# Review of nanobody variants against sex hormone-binding globulin

The target is the laminin G-like domain of human sex hormone-binding globulin, which carries sex steroids in blood. The site is a stretch of strands and adjoining loops that mixes hydrophobic and charged side chains.

Target sequence: VHLSNGPGQEPIAVMTFDLTKITKTSSSFEVRTWDPEGVIFYGDTNPKDDWFMLGLRDGRPEIQLHNHWAQLTVGAGPRLDDGRWHQVEVKMEGDSVLLEVDGEEVLRLRQVSGPLTSKRHPIMRIALGGLLFPASNLRLPLVPALDGCLRRDSWLDKQAEISASAPTSLRSC

Starting nanobody sequence: EVQLVESGGGLVQPGRSLTLSCAASGSISNKNDIGWYRQAPGKQRELVAAIWRTAIAYADSVKGRFTISRDNAKNSIYLQMNSLRPEDTALYYCARFGTNEDEKDYWGQGTQVTVSS

Modelled complex:
């Protein structure tokens, strides 16, 4: 599926998960792009104070994370804007975030999140190819539209999924 | 069985610098992730800076001002803090993370940094 939704910068899909039922906190996919900048996916339990973004800046993976334990922007890994399929995995295990690219660990952030406790509403939203707030609210702004393709994607725990929607027309690659 | 002891904290004026040191009683290798964290009163402990192998992450609020480093030969972890601001006031902890399930994570007891005119 194509990640770009045109000039609107809306996500191509939004999924919602019940964190009280979740047993798997990793997500994986393959991405192919020539575009050096944009959003691959975004997640939140609260768009004001508990959110996460994985995207590209200057062709390289960038994580932006905002919560009570960490507020950071960090780039890691090789350039992905070479027109080839790349395997990406993000693991959100306990208090840590791990990013793997093509089977290699490229970033591990320890003690940057809390467990699934203390959430007033333990509902996580995952958005593909876009954000659930204005791009100016990012810790370091970027242009959210990524001209790229996604395949073989798996998002958290399917058994904990409440809903999924595609607010725009999906395009094949 | 690793003890981590922080030092170098104190009271300083805004705009000044401090270097925090963290001495470990056991070995630290390039395979151990290391980090500095801080906690202000009434707030959650938050990440300041971390080293994973050769990759480095900084909290956005300190990027460009703080530098984490390590000296494995001295079993030490450092945080250079430049251009200090009042909002940097906190208890600063160092951590060394294990490489596998059998190697424990260790935390220091903290050193206080107070930035006030």

Numbering runs sequentially along each chain, without an antibody scheme. All structures and outcomes here are computed predictions, and none has been measured.

The target's strands contribute Gln71 to Val74, Ala76, and Glu105 to Arg110, while its loops add His68, Trp69, Gln111, Val112 and Arg139. In the starting design, the binder's framework meets the regions around Trp69, Gln71 and Gln111, its CDR2 rests on Val74 and Arg108, and its CDR1 and CDR3 converge on Arg110. Each variant is made from and compared with the working design, the best so far.

1. With A57L in CDR2, the modelled interface holds about level. Both alanine and leucine lie against target Val74, so the larger side chain finds no new partner. Elsewhere, binder Asp105 loses its salt bridge to target Arg110. Ala57 stays.

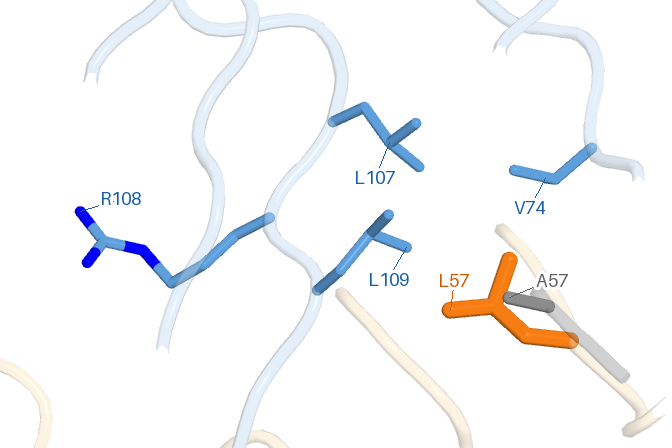
A57L beside target Val74, Leu107, Arg108 and Leu109, with the old side chain gray, the new one orange and target residues blue. Here and below, any dashes link polar atoms that lie close in one sampled model; the text goes by what most predictions agree on, which may be fewer bonds.

2. D33Q in CDR1 and N100T in CDR3 together improve the modelled interface. Binder Asp33 forms a salt bridge with target Arg110, whereas glutamine packs against Leu109 and Arg110 and hydrogen-bonds to the Arg110 backbone. Its longer, neutral side chain can donate a hydrogen bond, which may outweigh losing both the salt bridge and the backbone bond from binder Gly98 to Arg110. Position 100 makes no lasting contact before or after, so Gln33 is the likelier cause, though it is not isolated. Both changes enter the working design.

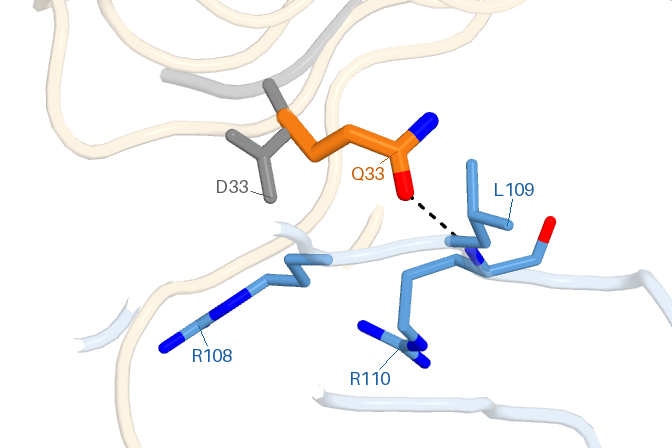
D33Q beside target Arg108, Leu109 and Arg110.

3. Combining W52Y in CDR2 with F97L in CDR3 makes the modelled interface deteriorate sharply. In the working design, binder Trp52 lies along target Glu105 to Arg108, and Phe97 covers target Arg110 and Gln111. Both replacements offer less flat surface, a possible cause, but the variant cannot be placed reliably enough to read its contacts. Neither is kept.

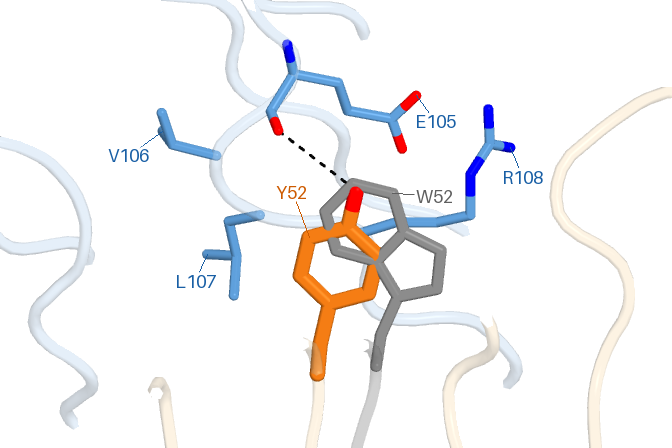
W52Y with the target strand from Glu105 to Arg108.

4. W52D and F97Y change the same positions, and the modelled interface again deteriorates greatly. Aspartate puts a small, charged group where a broad ring meets the target strand, while tyrosine adds a hydroxyl to the ring on target Arg110 and Gln111. No dependable pose emerges, the effects cannot be separated, and both are dropped.

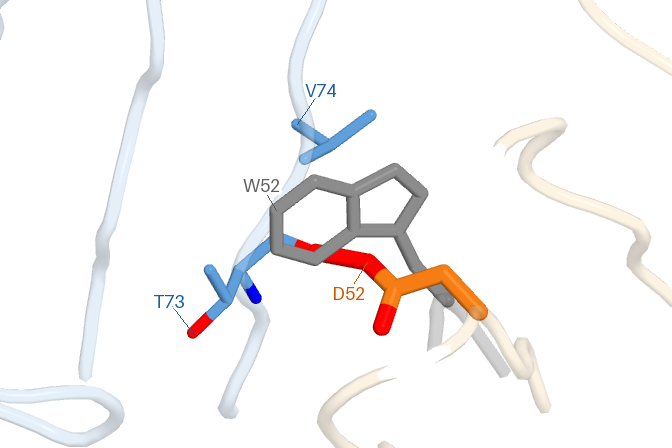
W52D near target Thr73 and Val74, with the old binder overlaid on the new pose.

5. With W52I alone, the modelled interface deteriorates. Isoleucine gives up tryptophan's contacts along target Glu105 to Arg108 and touches Val74 and Leu109 as the pose shifts. Binder Arg53 gains contacts with target Val74, Ala76 and the Val106 backbone. However, binder Gln33 leaves target Leu109, and framework Tyr37 and Leu47 lose hydrogen bonds to the backbones of target Arg110 and Trp69, respectively. Hydrophobicity alone seems insufficient, and the broad indole may help position the whole nanobody. Trp52 remains.

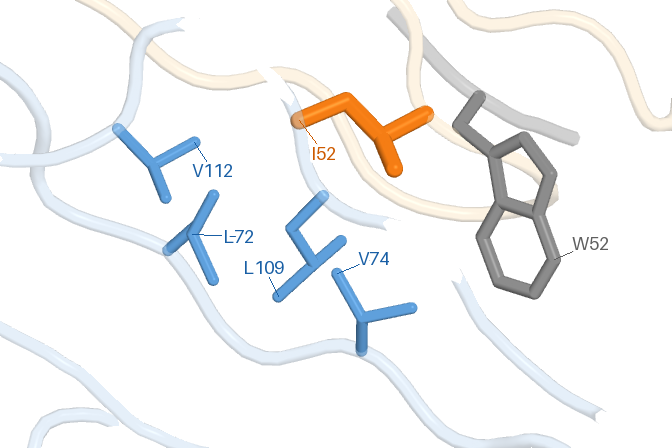
W52I among target Leu72, Val74, Leu109 and Val112, with the old binder overlaid on the new pose.

6. Q33F, A57F and F97D, one in each CDR, make the modelled interface deteriorate severely. Phenylalanine cannot reproduce the hydrogen bond from binder Gln33 to the target backbone, position 57 grows much bulkier beside target Val74, and position 97 loses its ring. The pose is too uncertain to show which matters most, and none is retained.

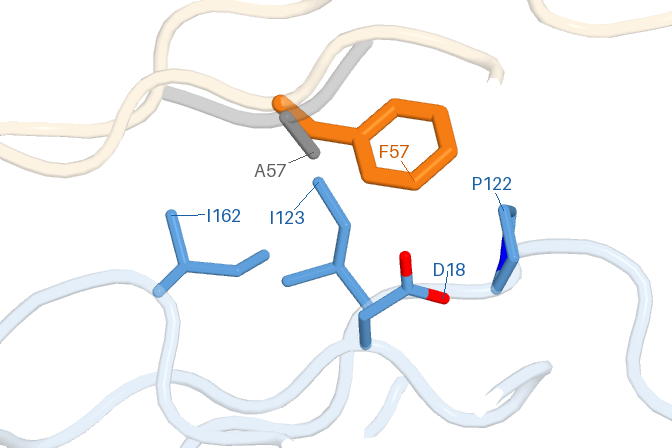
A57F with target Asp18, Pro122, Ile123 and Ile162, the old binder superimposed on the new pose.

7. When A55V in CDR2 accompanies F97H, the modelled interface probably deteriorates. Binder Ala55 only grazes target Val106 and Leu107, while valine packs against Leu107. Histidine keeps phenylalanine's partners, Arg110 and Gln111. Contacts appear with target Glu105, Arg108 and Leu109, but the framework loses hydrogen bonds from Tyr37 to target Arg110 and from Asp60 to target Thr73, plus the packing of Leu47 on target Val112. Those losses may outweigh the gains, and the working design stands.

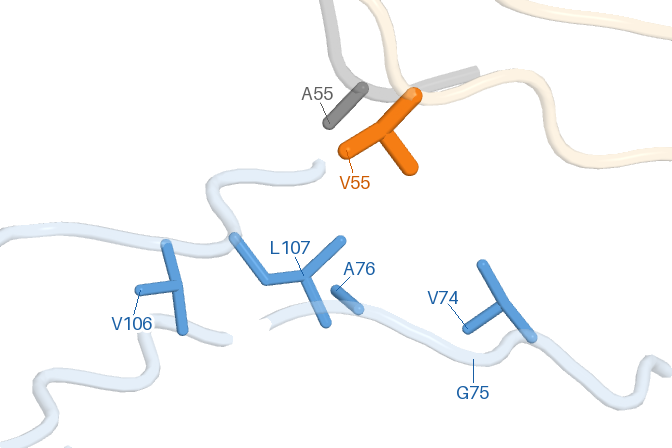
A55V beside target Val74, Gly75, Ala76, Val106 and Leu107.

8. Under Q33W and W52N, the modelled interface deteriorates markedly. The binder now has a large ring where an amide bonded to target Arg110, and a small amide where a ring covered the strand. Either could be responsible, since the new contacts are unresolved. Both are discarded.

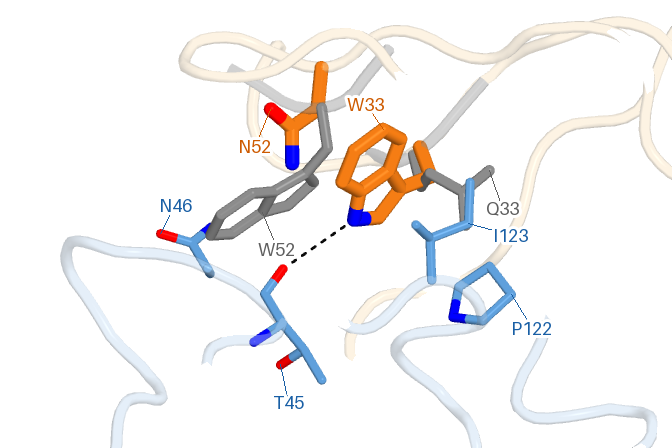
Q33W and W52N with target Thr45, Asn46, Pro122 and Ile123, the old binder superimposed on the new pose.

9. Q33D and I34M in CDR1 join W52Y, and the modelled interface deteriorates steeply. Returning to aspartate removes the amide that bonds to the target Arg110 backbone, and tyrosine shrinks the ring at position 52. Binder Ile34 has no steady target contact to lose. Without a trustworthy pose these explanations remain tentative, and the set is not kept.

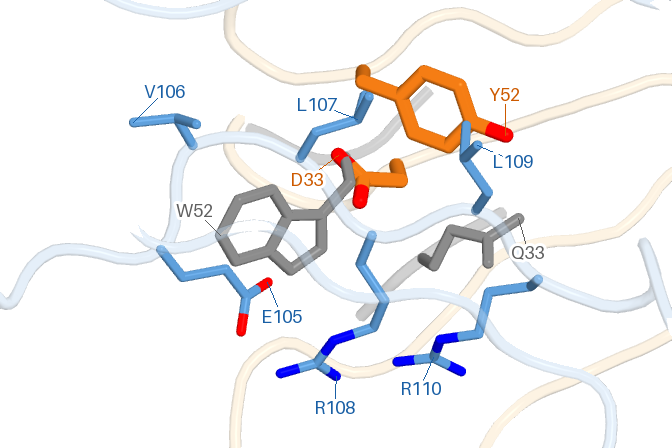
W52Y and Q33D along target Glu105 to Arg110.

10. With K31H and Q33L in CDR1 and I56Q in CDR2, the modelled interface deteriorates greatly. Binder Lys31 and Ile56 only brush target Arg108 and Val74, respectively. Leucine is close to glutamine in size but lacks its hydrogen-bonding amide, making position 33 a plausible culprit, although the prediction settles on no reliable pose. All are dropped.

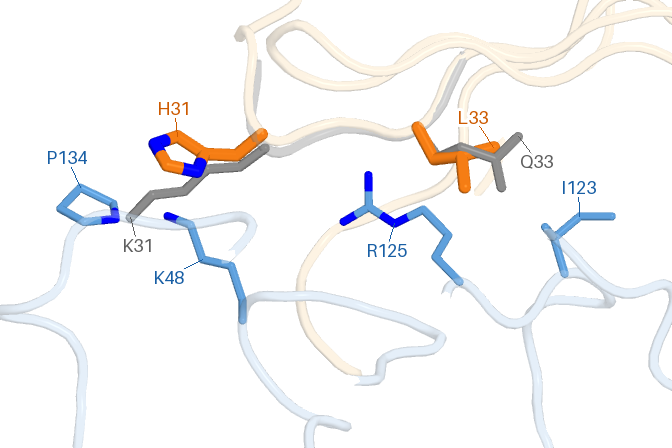
Q33L and K31H with target Lys48, Ile123, Arg125 and Pro134, the old binder overlaid on the new pose.

11. Q33F by itself makes the modelled interface deteriorate sharply. Replacing the glutamine that meets target Leu109 and Arg110 is enough to leave the binder without a credible placement. A rigid ring probably fits poorly here, and it cannot supply the hydrogen bond to the backbone. This change could also account for variant 6. Gln33 stays.

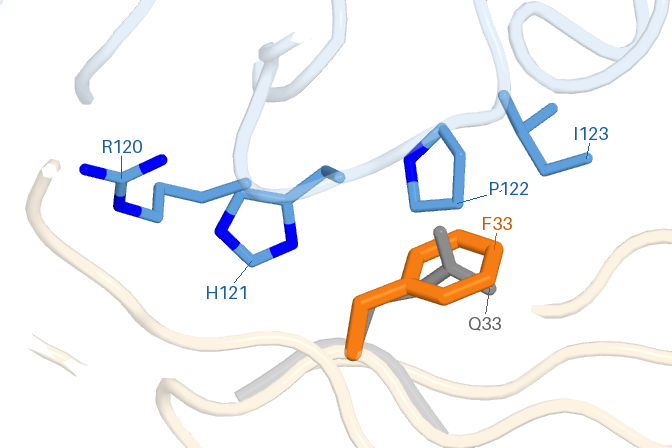
Q33F with target Arg120 to Ile123, the old binder superimposed on the new pose.

12. N30S and I34M in CDR1, together with A55V, improve the modelled interface. Binder Val55 now packs against target Ala76, where alanine only skimmed Val106 and Leu107. Positions 30 and 34 make no steady target contact in either form, and binder Asp60 loses a hydrogen bond to target Thr73. Valine may fill a small hydrophobic space, but it also appears in variant 7, so any benefit may depend on the accompanying changes. All three are carried forward.

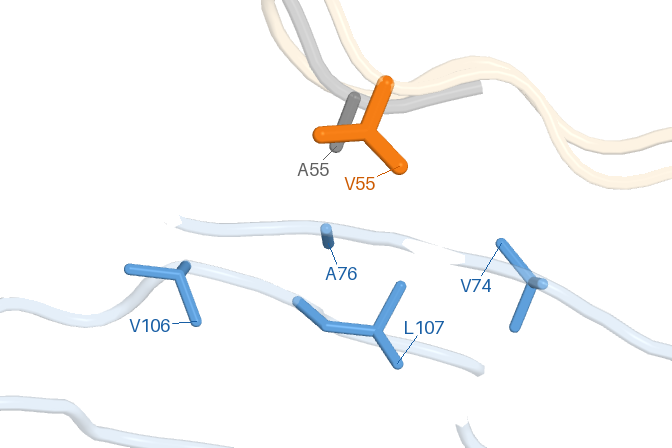
A55V among target Val74, Ala76, Val106 and Leu107.

13. After V55W alone, the modelled interface deteriorates severely. Valine sits against target Ala76, whereas tryptophan yields no dependable pose. A space that accepts alanine or valine is probably too tight for an indole, and the working design keeps Val55.

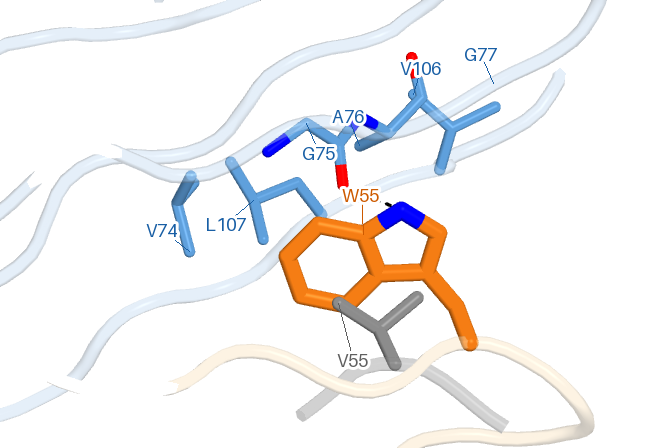
V55W beside target Val74 to Gly77, Val106 and Leu107.

14. Q33P, R53K and F97H span the CDRs, and the modelled interface deteriorates greatly. Proline removes the amide that bonds to target Arg110 and constrains the binder's backbone. Binder Arg53 has only a glancing contact with target Glu105 to lose, while histidine makes the ring at position 97 smaller and more polar. The uncertain pose cannot distinguish these effects, and none of the changes is adopted.

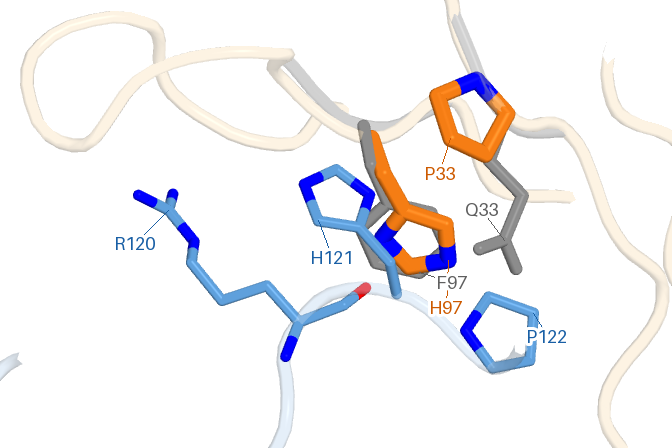
Q33P and F97H with target Arg120, His121 and Pro122, the old binder overlaid on the new pose.

15. With T99D in CDR3, the modelled interface improves. Threonine hardly reaches target Arg108, but aspartate forms a salt bridge with it and adds a hydrogen bond through its own backbone. The gain belongs to this single change, most likely because the carboxylate complements the arginine's positive charge. Asp99 is kept.

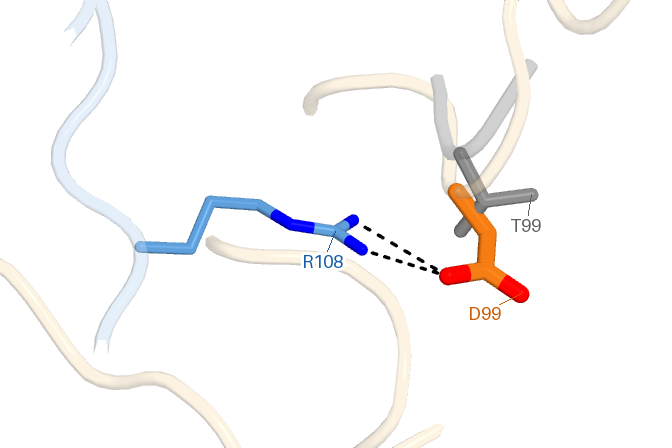
T99D beside target Arg108.

Variant 15 is the best design overall, carrying N30S, D33Q, I34M, A55V, T99D and N100T. Its interface is confidently predicted and ranks far above that of the starting design.

Final sequence: EVQLVESGGGLVQPGRSLTLSCAASGSISSKNQMGWYRQAPGKQRELVAAIWRTVIAYADSVKGRFTISRDNAKNSIYLQMNSLRPEDTALYYCARFGDTEDEKDYWGQGTQVTVSS

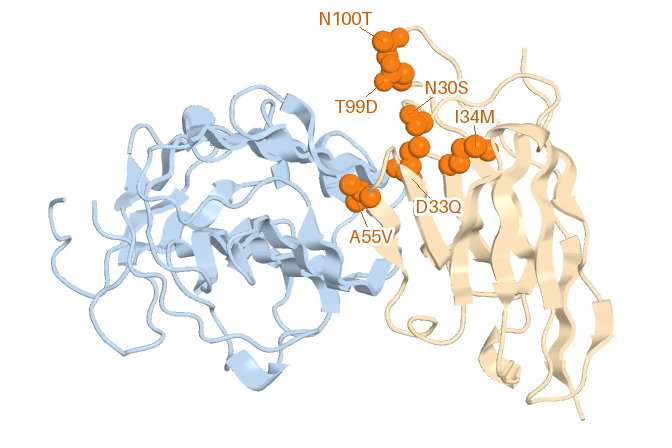
The final complex, with the target pale blue, the binder pale orange and side chains that differ from the start as orange spheres.

The predictions favor a binder that follows the target strand from Glu105 to Arg110. That means a broad aromatic, tryptophan, at binder position 52, glutamine at 33 to reach the Arg110 backbone, and aspartates at 99 and 105 to pair with target Arg108 and Arg110. Modest hydrophobic side chains suit binder positions 55 and 57, facing target Ala76 and Val74. Phenylalanine is the best-supported choice at 97, although it is never changed alone.

The framework also carries much of the predicted interface, though no variant changes it. Binder Tyr37, Leu47, Asp60 and Lys63 bond to the target backbone, Asp60 pairs with target Arg139, and Trp107 rests on target Gln111. The clearest things to avoid are phenylalanine at 33, isoleucine at 52 and tryptophan at 55. Combined changes also argue, less directly, against other replacements for Gln33 or Trp52.